# Designing a minibinder against the mRNA interferase RelE/StbE

The target is the bacterial mRNA interferase RelE/StbE.

Target sequence: MEVVFTKTFLKDLAKVFPVKRRKEIEHFIFEELQLVSSLEEIDFAEKMKGHKNFYKIRFGDYRMGIYRLENRIELKRVLHRKEIYKYFP

Starting binder: QKENLVEVIADLLGISKDEFIEILKEYGIDVEAFKNSKLFKFIDDGSLSSSAKDQRKLYRLIVSKDDEAKFIKELKDFAEEVIKENKQ

Folding the sequences together gives this model.
């Protein structure tokens, strides 16, 4: 399964605070997510009501917004829970 | 497609295209290899498509910008992949 991201996502990720939280999200993206071989393995991704193919993942006070296609997931945003729904989906 | 890898990295680093080009020249890195690179596919919505390995190298470069020694190491590692891809 292909994982892609935007320039905006990279900028979001670089600003995640505290650094411990940022490192947790980095580990998920670059280590754990890379081991996923089927869409079924993304059970902790929550569907966003009223938005087909849009999902969120919780990391403490942060939310990662993703868009899912058959063989590809797109990492769109990673923002504090108070901010993400102003910009995502 | 209007953007190239030089423009994308410069934007992510928060510097001008010309500043990034001067950095590449300072360390003997082939600027035209970066301009012509196919290492990343650039999509209309600003999405970057590449291998997981190359995505990680790009991110490591971006987050190293405030530590000169680490930045230079990551830049050389990233450039190695760019140059390797151009030999295909």
């Amino acid at each position: 399964m292909e994982v892609v991201f935007t320039k905006t996502f990279l900028k979001d990720l670089a600003k995640v605070f505290p650094v411990k939280r940022r490192k947790e999200i980095e580990h998920f993206i670059f280590e754990e997510l890379q081991l996923v071989s089927s869409l079924e393995e993304i059970d902790f991704a929550e569907k966003m009501k009223g938005h087909k193919n849009f999902y969120k993942i919780r990391f403490g006070d942060y939310r990662m917004g993703i868009y899912r296609l058959e063989n590809r997931i797109e990492l769109k945003r990673v923002l504090h829970r108070k901010e993400i729904y102003k910009y995502f989906p | 497609q209007k953007e190239n890898l030089v423009e994308v990295i410069a934007d992510l680093l928060g510097i001008s295209k010309d500043e990034f080009i001067e950095i590449l020249k300072e360390y003997g890195i082939d600027v035209e290899a970066f301009k012509n690179s196919k290492l990343f596919k650039f999509i209309d919505d600003g999405s970057l498509s590449s291998s997981a390995k190359d995505q990680r190298k790009l991110y490591r470069l971006i987050v190293s910008k405030d530590d000169e020694a680490k930045f230079i190491k990551e830049l050389k590692d990233f450039a190695e992949e760019v140059i390797k891809e151009n030999k295909q």

All structures and binding effects here come from a structure prediction model, so they are plausible estimates rather than measurements.

## Trial 1

The starting binder is the first template. Its Asp11 pairs with target Lys7 and Lys11, Asp45 with Lys76, and Arg56 with Glu31, while its Tyr59 touches target Leu10, Leu13, Glu26 and Phe30. What do Asp11Glu, Asp45Leu, Arg56Lys and Tyr59Arg do?

Prediction: Binding is much weaker, with no reliable pose. Putting a charge on the tyrosine's largely hydrophobic patch is one possible cause.

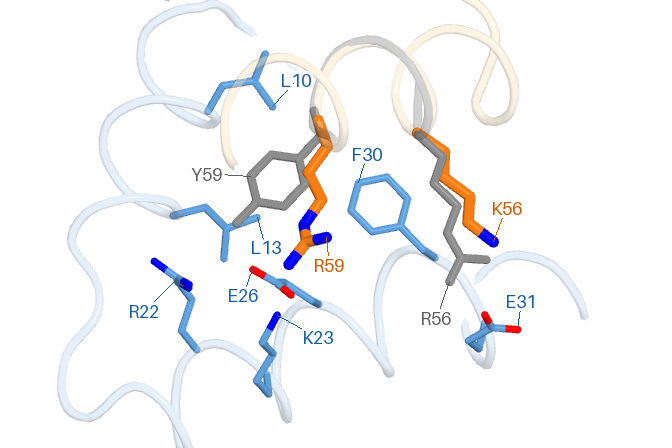
Tyr59Arg and Arg56Lys overlaid on the template's pose near target Leu10, Phe30 and Glu31, with old side chains gray, new ones orange and target residues blue. In every panel, a dashed line is a polar contact in that particular model; the description keeps to bonds found in a majority of the models.

## Trial 2

Binder Leu48 rests against target Phe5, and their backbones share a hydrogen bond. What if Leu48Phe accompanies Tyr59Lys, which replaces the ring beside target Leu10 and Phe30?

Prediction: The pair is very damaging, and the binder cannot be placed confidently. Lysine probably covers the patch less well than tyrosine, though Phe48 may contribute.

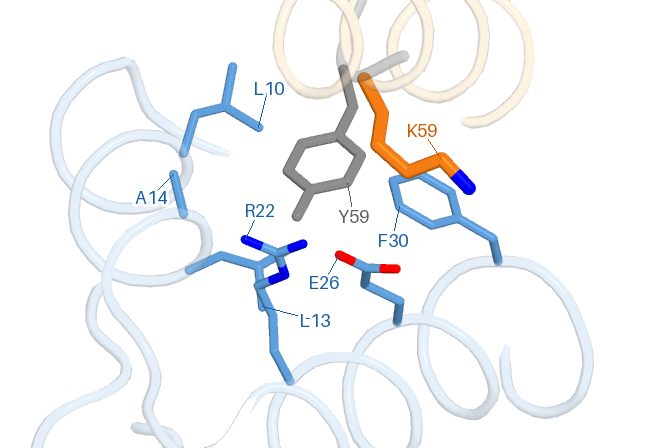
Tyr59Lys overlaid on the template's pose, near target Leu10, Leu13, Glu26 and Phe30.

## Trial 3

Binder Gly46 grazes target Phe5, Thr6 and Lys7, Ser49 hydrogen-bonds to target Glu2, and Gln55 to the backbone of target Val3. How do Gly46Ser, Ser49Ile and Gln55Tyr fare alongside Tyr59Arg?

Prediction: Binding is far weaker, and no dependable pose emerges. Loss of Tyr59 is the common suspect so far, but is never isolated.

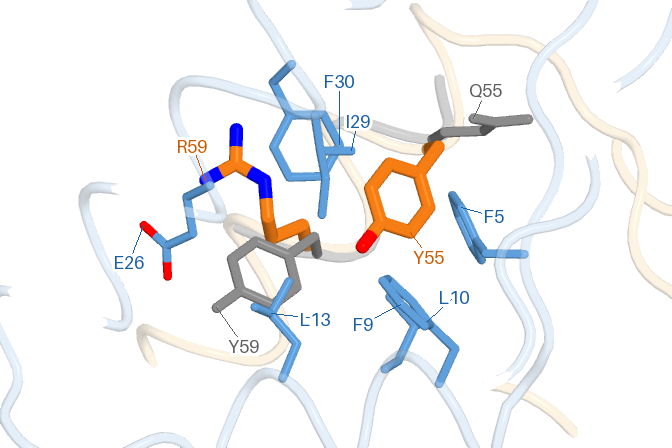
Tyr59Arg and Gln55Tyr overlaid on the template's pose, near target Phe5, Leu10 and Phe30.

## Trial 4

Binder Ile43 only brushes target Arg72, and binder Ile62 has no lasting target contact. What follows from Ile43Phe and Ile62Thr?

Prediction: Binding is stronger, and both substitutions enter the template. Phe43 lies against target Val4 and Arg72, Thr62 makes no steady contact, and binder Leu58 now reaches target Leu10. The larger ring plausibly covers surface that isoleucine misses, although Thr62 could help indirectly.

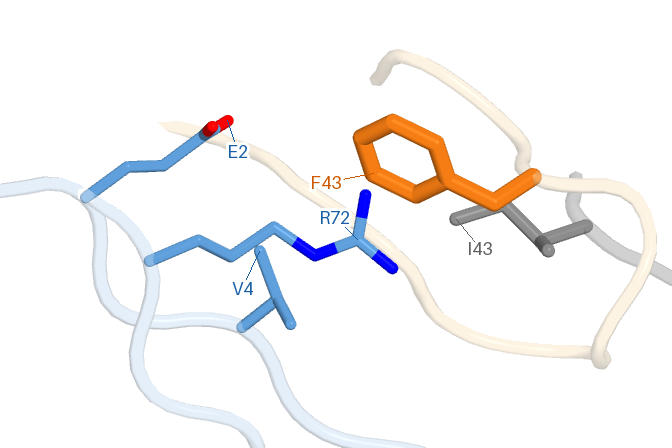
Ile43Phe beside target Glu2, Val4 and Arg72.

## Trial 5

On one binder strand, Leu48 pairs with the backbone of target Phe5, and Ser49 bonds to target Glu2. What is the effect of Leu48Val and Ser49Thr?

Prediction: Together they are strongly damaging. Val48 keeps the backbone bond and touches Phe5, while Thr49 meets target Glu2 and Val4 and bonds to the Val3 backbone. These contacts do not explain the loss.

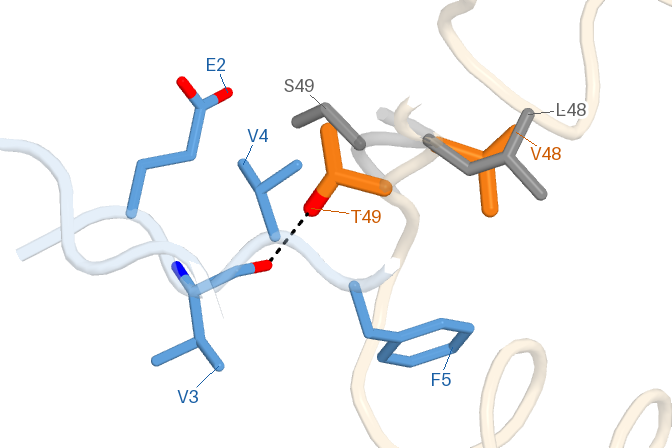
Ser49Thr and Leu48Val along target Glu2, Val3, Val4 and Phe5.

## Trial 6

Binder Arg56 leans on target Phe30 and forms a salt bridge with Glu31. What happens when Arg56Glu is combined with Ser49Thr, beside target Glu2?

Prediction: Binding is much weaker. The pose shifts, Thr49 has no stable contact, and Glu56 stays on Phe30 but lies near Glu31. Repulsion between the two acids may contribute in this arrangement.

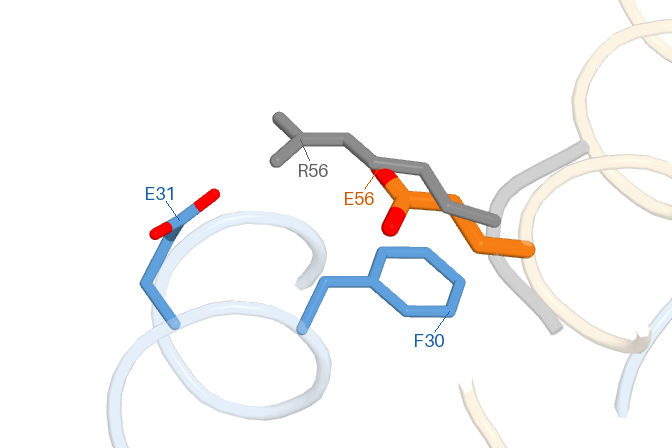
Arg56Glu beside target Phe30 and Glu31.

## Trial 7

Glu3, in a binder loop, forms a salt bridge with target Lys7. How does Glu3Gly fare with Ser49Asn, which changes the partner of target Glu2?

Prediction: The combination is highly damaging. Asn49 keeps the Glu2 hydrogen bond and adds contact with target Val4, but Gly3 lets go of Lys7. The missing charge pair or a floppier loop may be responsible.

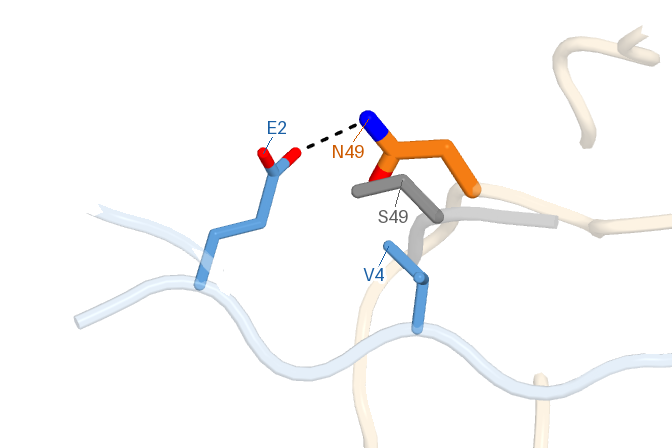
Ser49Asn beside target Glu2 and Val4.

## Trial 8

Binder Leu48 bonds to the backbone of target Phe5, and Val63, on a binder helix, touches target Ala14. What do Leu48Pro and Val63Phe bring?

Prediction: Binding is far weaker, with no trustworthy pose. Proline lacks an amide hydrogen and probably disturbs the strand pairing, though the bulk of Phe63 could also matter.

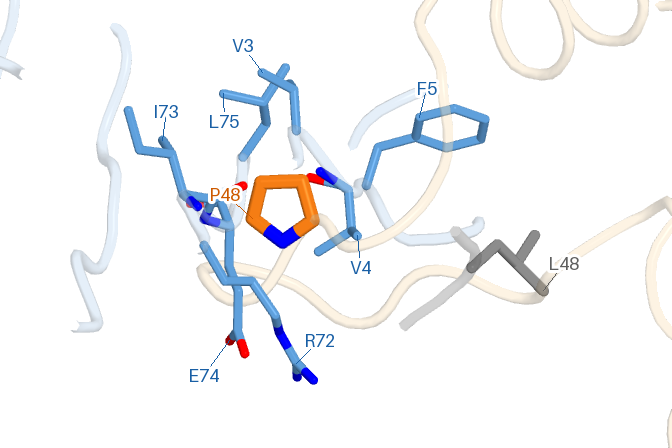
Leu48Pro overlaid on the template's pose, near target Val3, Val4 and Phe5.

## Trial 9

Binder Glu3 and Val8 contact target Lys7, Phe43 covers target Val4 and Arg72, and Thr62 has no steady partner. What about Glu3Leu, Val8Glu, Phe43Ala and Thr62Ile?

Prediction: The set is damaging. Glu8 bridges to Lys7 and Ile62 grazes target Leu10 and Ala14, but Leu3 and Ala43 lose contact. Other contacts come and go, so the missing ring is only one likely cost.

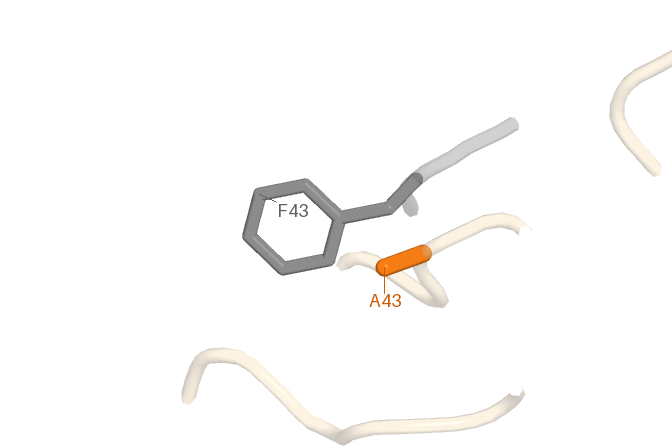
Phe43Ala, with the template overlaid on the new pose and no target residue near enough to draw.

## Trial 10

Binder Leu12 nestles against target Lys7, Leu10 and Lys11. What if Leu12Phe joins Glu3Arg, Leu48Ile and Tyr59Gln, which alter partners of target Lys7, Phe5 and Phe30, respectively?

Prediction: Binding becomes much weaker, and the pose is uncertain. Arg3 may repel Lys7, and glutamine probably cannot replace the tyrosine's broad aromatic face.

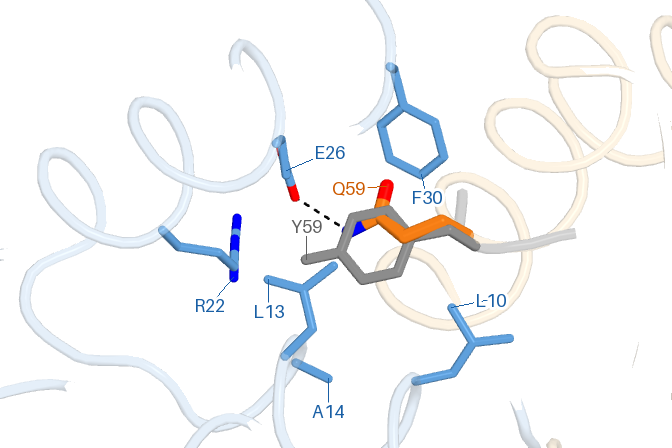
Tyr59Gln near target Leu10, Leu13, Glu26 and Phe30.

## Trial 11

Binder Asp11 and Leu12 both engage target Lys7 and Lys11, while binder Phe43 and Ser49 meet target Val4 and Glu2, respectively. How do Asp11Ile, Leu12His, Phe43Gln and Ser49Arg perform?

Prediction: They are severely damaging, leaving no convincing pose. Removing salt bridges while making two hydrophobic contacts polar probably weakens several anchors at once.

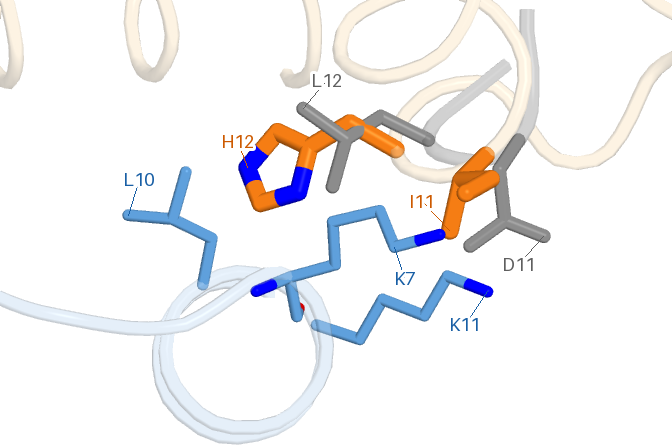
Asp11Ile and Leu12His overlaid on the template's pose, near target Lys7, Leu10 and Lys11.

## Trial 12

Binder Phe43 sits on target Val4 and Arg72, and Arg56 on target Phe30 and Glu31. What results from Phe43Gln and Arg56Met?

Prediction: Binding is weaker. Gln43 only skims Arg72, and Met56 keeps the Phe30 contact without the salt bridge. Reduced packing at position 43 is a plausible cause, as in trial 9.

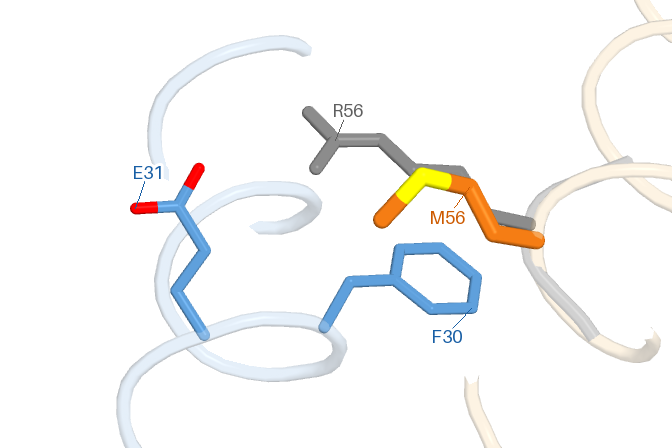
Arg56Met beside target Phe30 and Glu31.

## Trial 13

Binder Asp11 pairs with target Lys7 and Lys11, Gly46 brushes target Phe5 and Thr6, Ser49 bonds to target Glu2, and Ala52 touches target Gln34. What do Asp11Gln, Gly46Phe, Ser49Arg and Ala52Tyr do?

Prediction: Binding is far weaker, and the binder finds no reliable placement. Three large side chains replacing small ones may crowd the interface, while Gln11 gives up a charge.

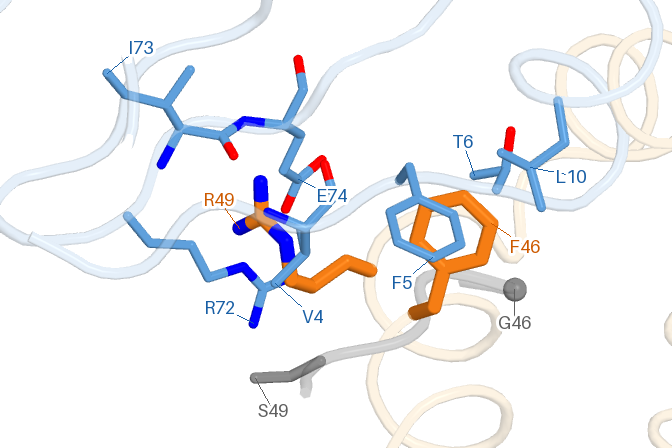
Ser49Arg and Gly46Phe overlaid on the template's pose, near target Val4, Phe5 and Thr6.

## Trial 14

Binder Glu3 and Leu12 contact target Lys7, while binder Gln55 and Arg56 share target Phe30. How does the design respond to Glu3Tyr, Leu12Trp, Gln55Met and Arg56Met?

Prediction: The change is very damaging. Tyr3 has no steady partner, Trp12 touches target Lys7 and Leu10, and both methionines retain Phe30. Salt bridges from binder positions 3, 11 and 56 to target Lys7, Lys11 and Glu31 disappear, and tryptophan's bulk may unsettle the binder's first helix.

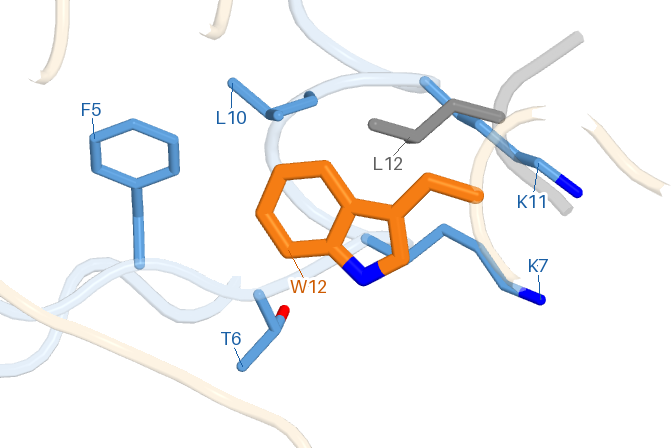
Leu12Trp near target Lys7, Leu10 and Lys11.

## Trial 15

Binder Gln55 touches target Phe5 and Phe30 and bonds to the Val3 backbone. What if Gln55Phe comes with Phe43Val, beside target Val4 and Arg72?

Prediction: Weaker binding results. Val43 makes no lasting contact, and Phe55 retains only Phe5. Valine is probably too short to reach, and a rigid ring may fit position 55 poorly.

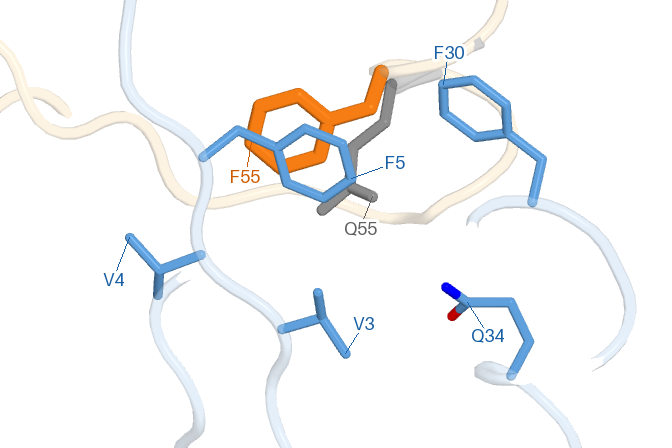
Gln55Phe near target Val3, Phe5 and Phe30.

## Trial 16

Binder Ser49 bonds to target Glu2, Gln55 and Arg56 touch target Phe30, and Val63 rests on target Ala14. What comes of Ser49Thr, Gln55Ile, Arg56Glu and Val63Glu?

Prediction: The set is advantageous, and all four enter the template. Thr49 contacts target Glu2 and Val4 and bonds to the Val3 backbone. Ile55 lies against target Phe5 and Phe30, and Glu56 keeps Phe30 without crowding Glu31. Glu63 forms salt bridges with target Arg22 and Lys23, and binder Arg60 with target Glu26. This network may outweigh the like charges it brings together, Glu63 near Glu26 and Arg60 near Lys23. Since Ser49Thr and Arg56Glu alone are damaging in trial 6, the difference lies with Ile55, Glu63 or both.

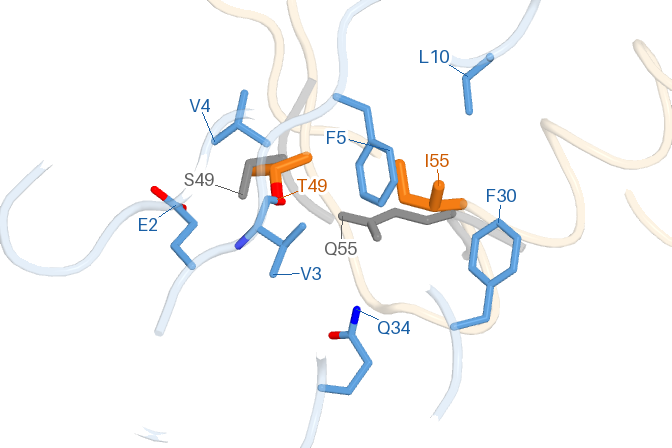
Gln55Ile and Ser49Thr near target Glu2, Val4, Phe5 and Phe30.

## What does this target want from a binder?

The best design comes from trial 16, and its predicted binding is much stronger than the starting binder's. It carries Ile43Phe, Ser49Thr, Gln55Ile, Arg56Glu, Ile62Thr and Val63Glu.

Final binder: QKENLVEVIADLLGISKDEFIEILKEYGIDVEAFKNSKLFKFFDDGSLTSSAKDIEKLYRLTESKDDEAKFIKELKDFAEEVIKENKQ

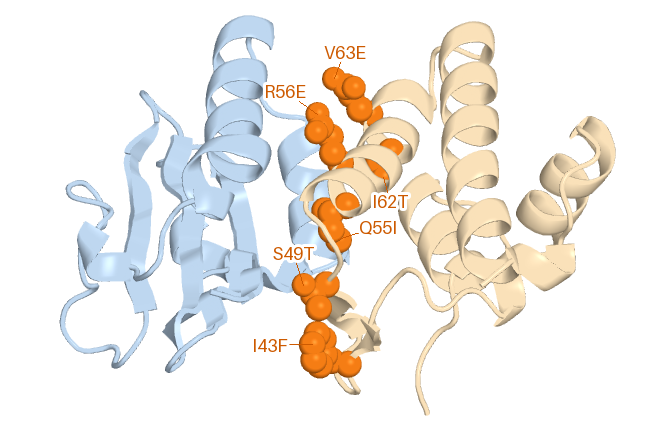
The final complex, with the target pale blue, the binder pale orange and side chains that differ from the start as orange spheres.

The predictions favor two aromatic anchors on the binder: Tyr59 on the target's helical patch of Leu10, Leu13 and Phe30, and Phe43 on target Val4 and Arg72. They also favor aliphatic packing from Leu12 and Ile55, and a strand in which Leu48 pairs with target Phe5, followed by a small hydroxyl-bearing residue at 49. Acids at binder positions 3 and 11 suit target Lys7 and Lys11, and one at 63 suits target Arg22 and Lys23.

Designs are predicted to fare worse when they replace either anchor, remove the acids facing Lys7, put proline at 48, or add bulk at 46, 49 and 52. Every trial changes several residues, so these preferences are inferences, and Thr49 and Glu56 are favored only in the company of Ile55 and Glu63.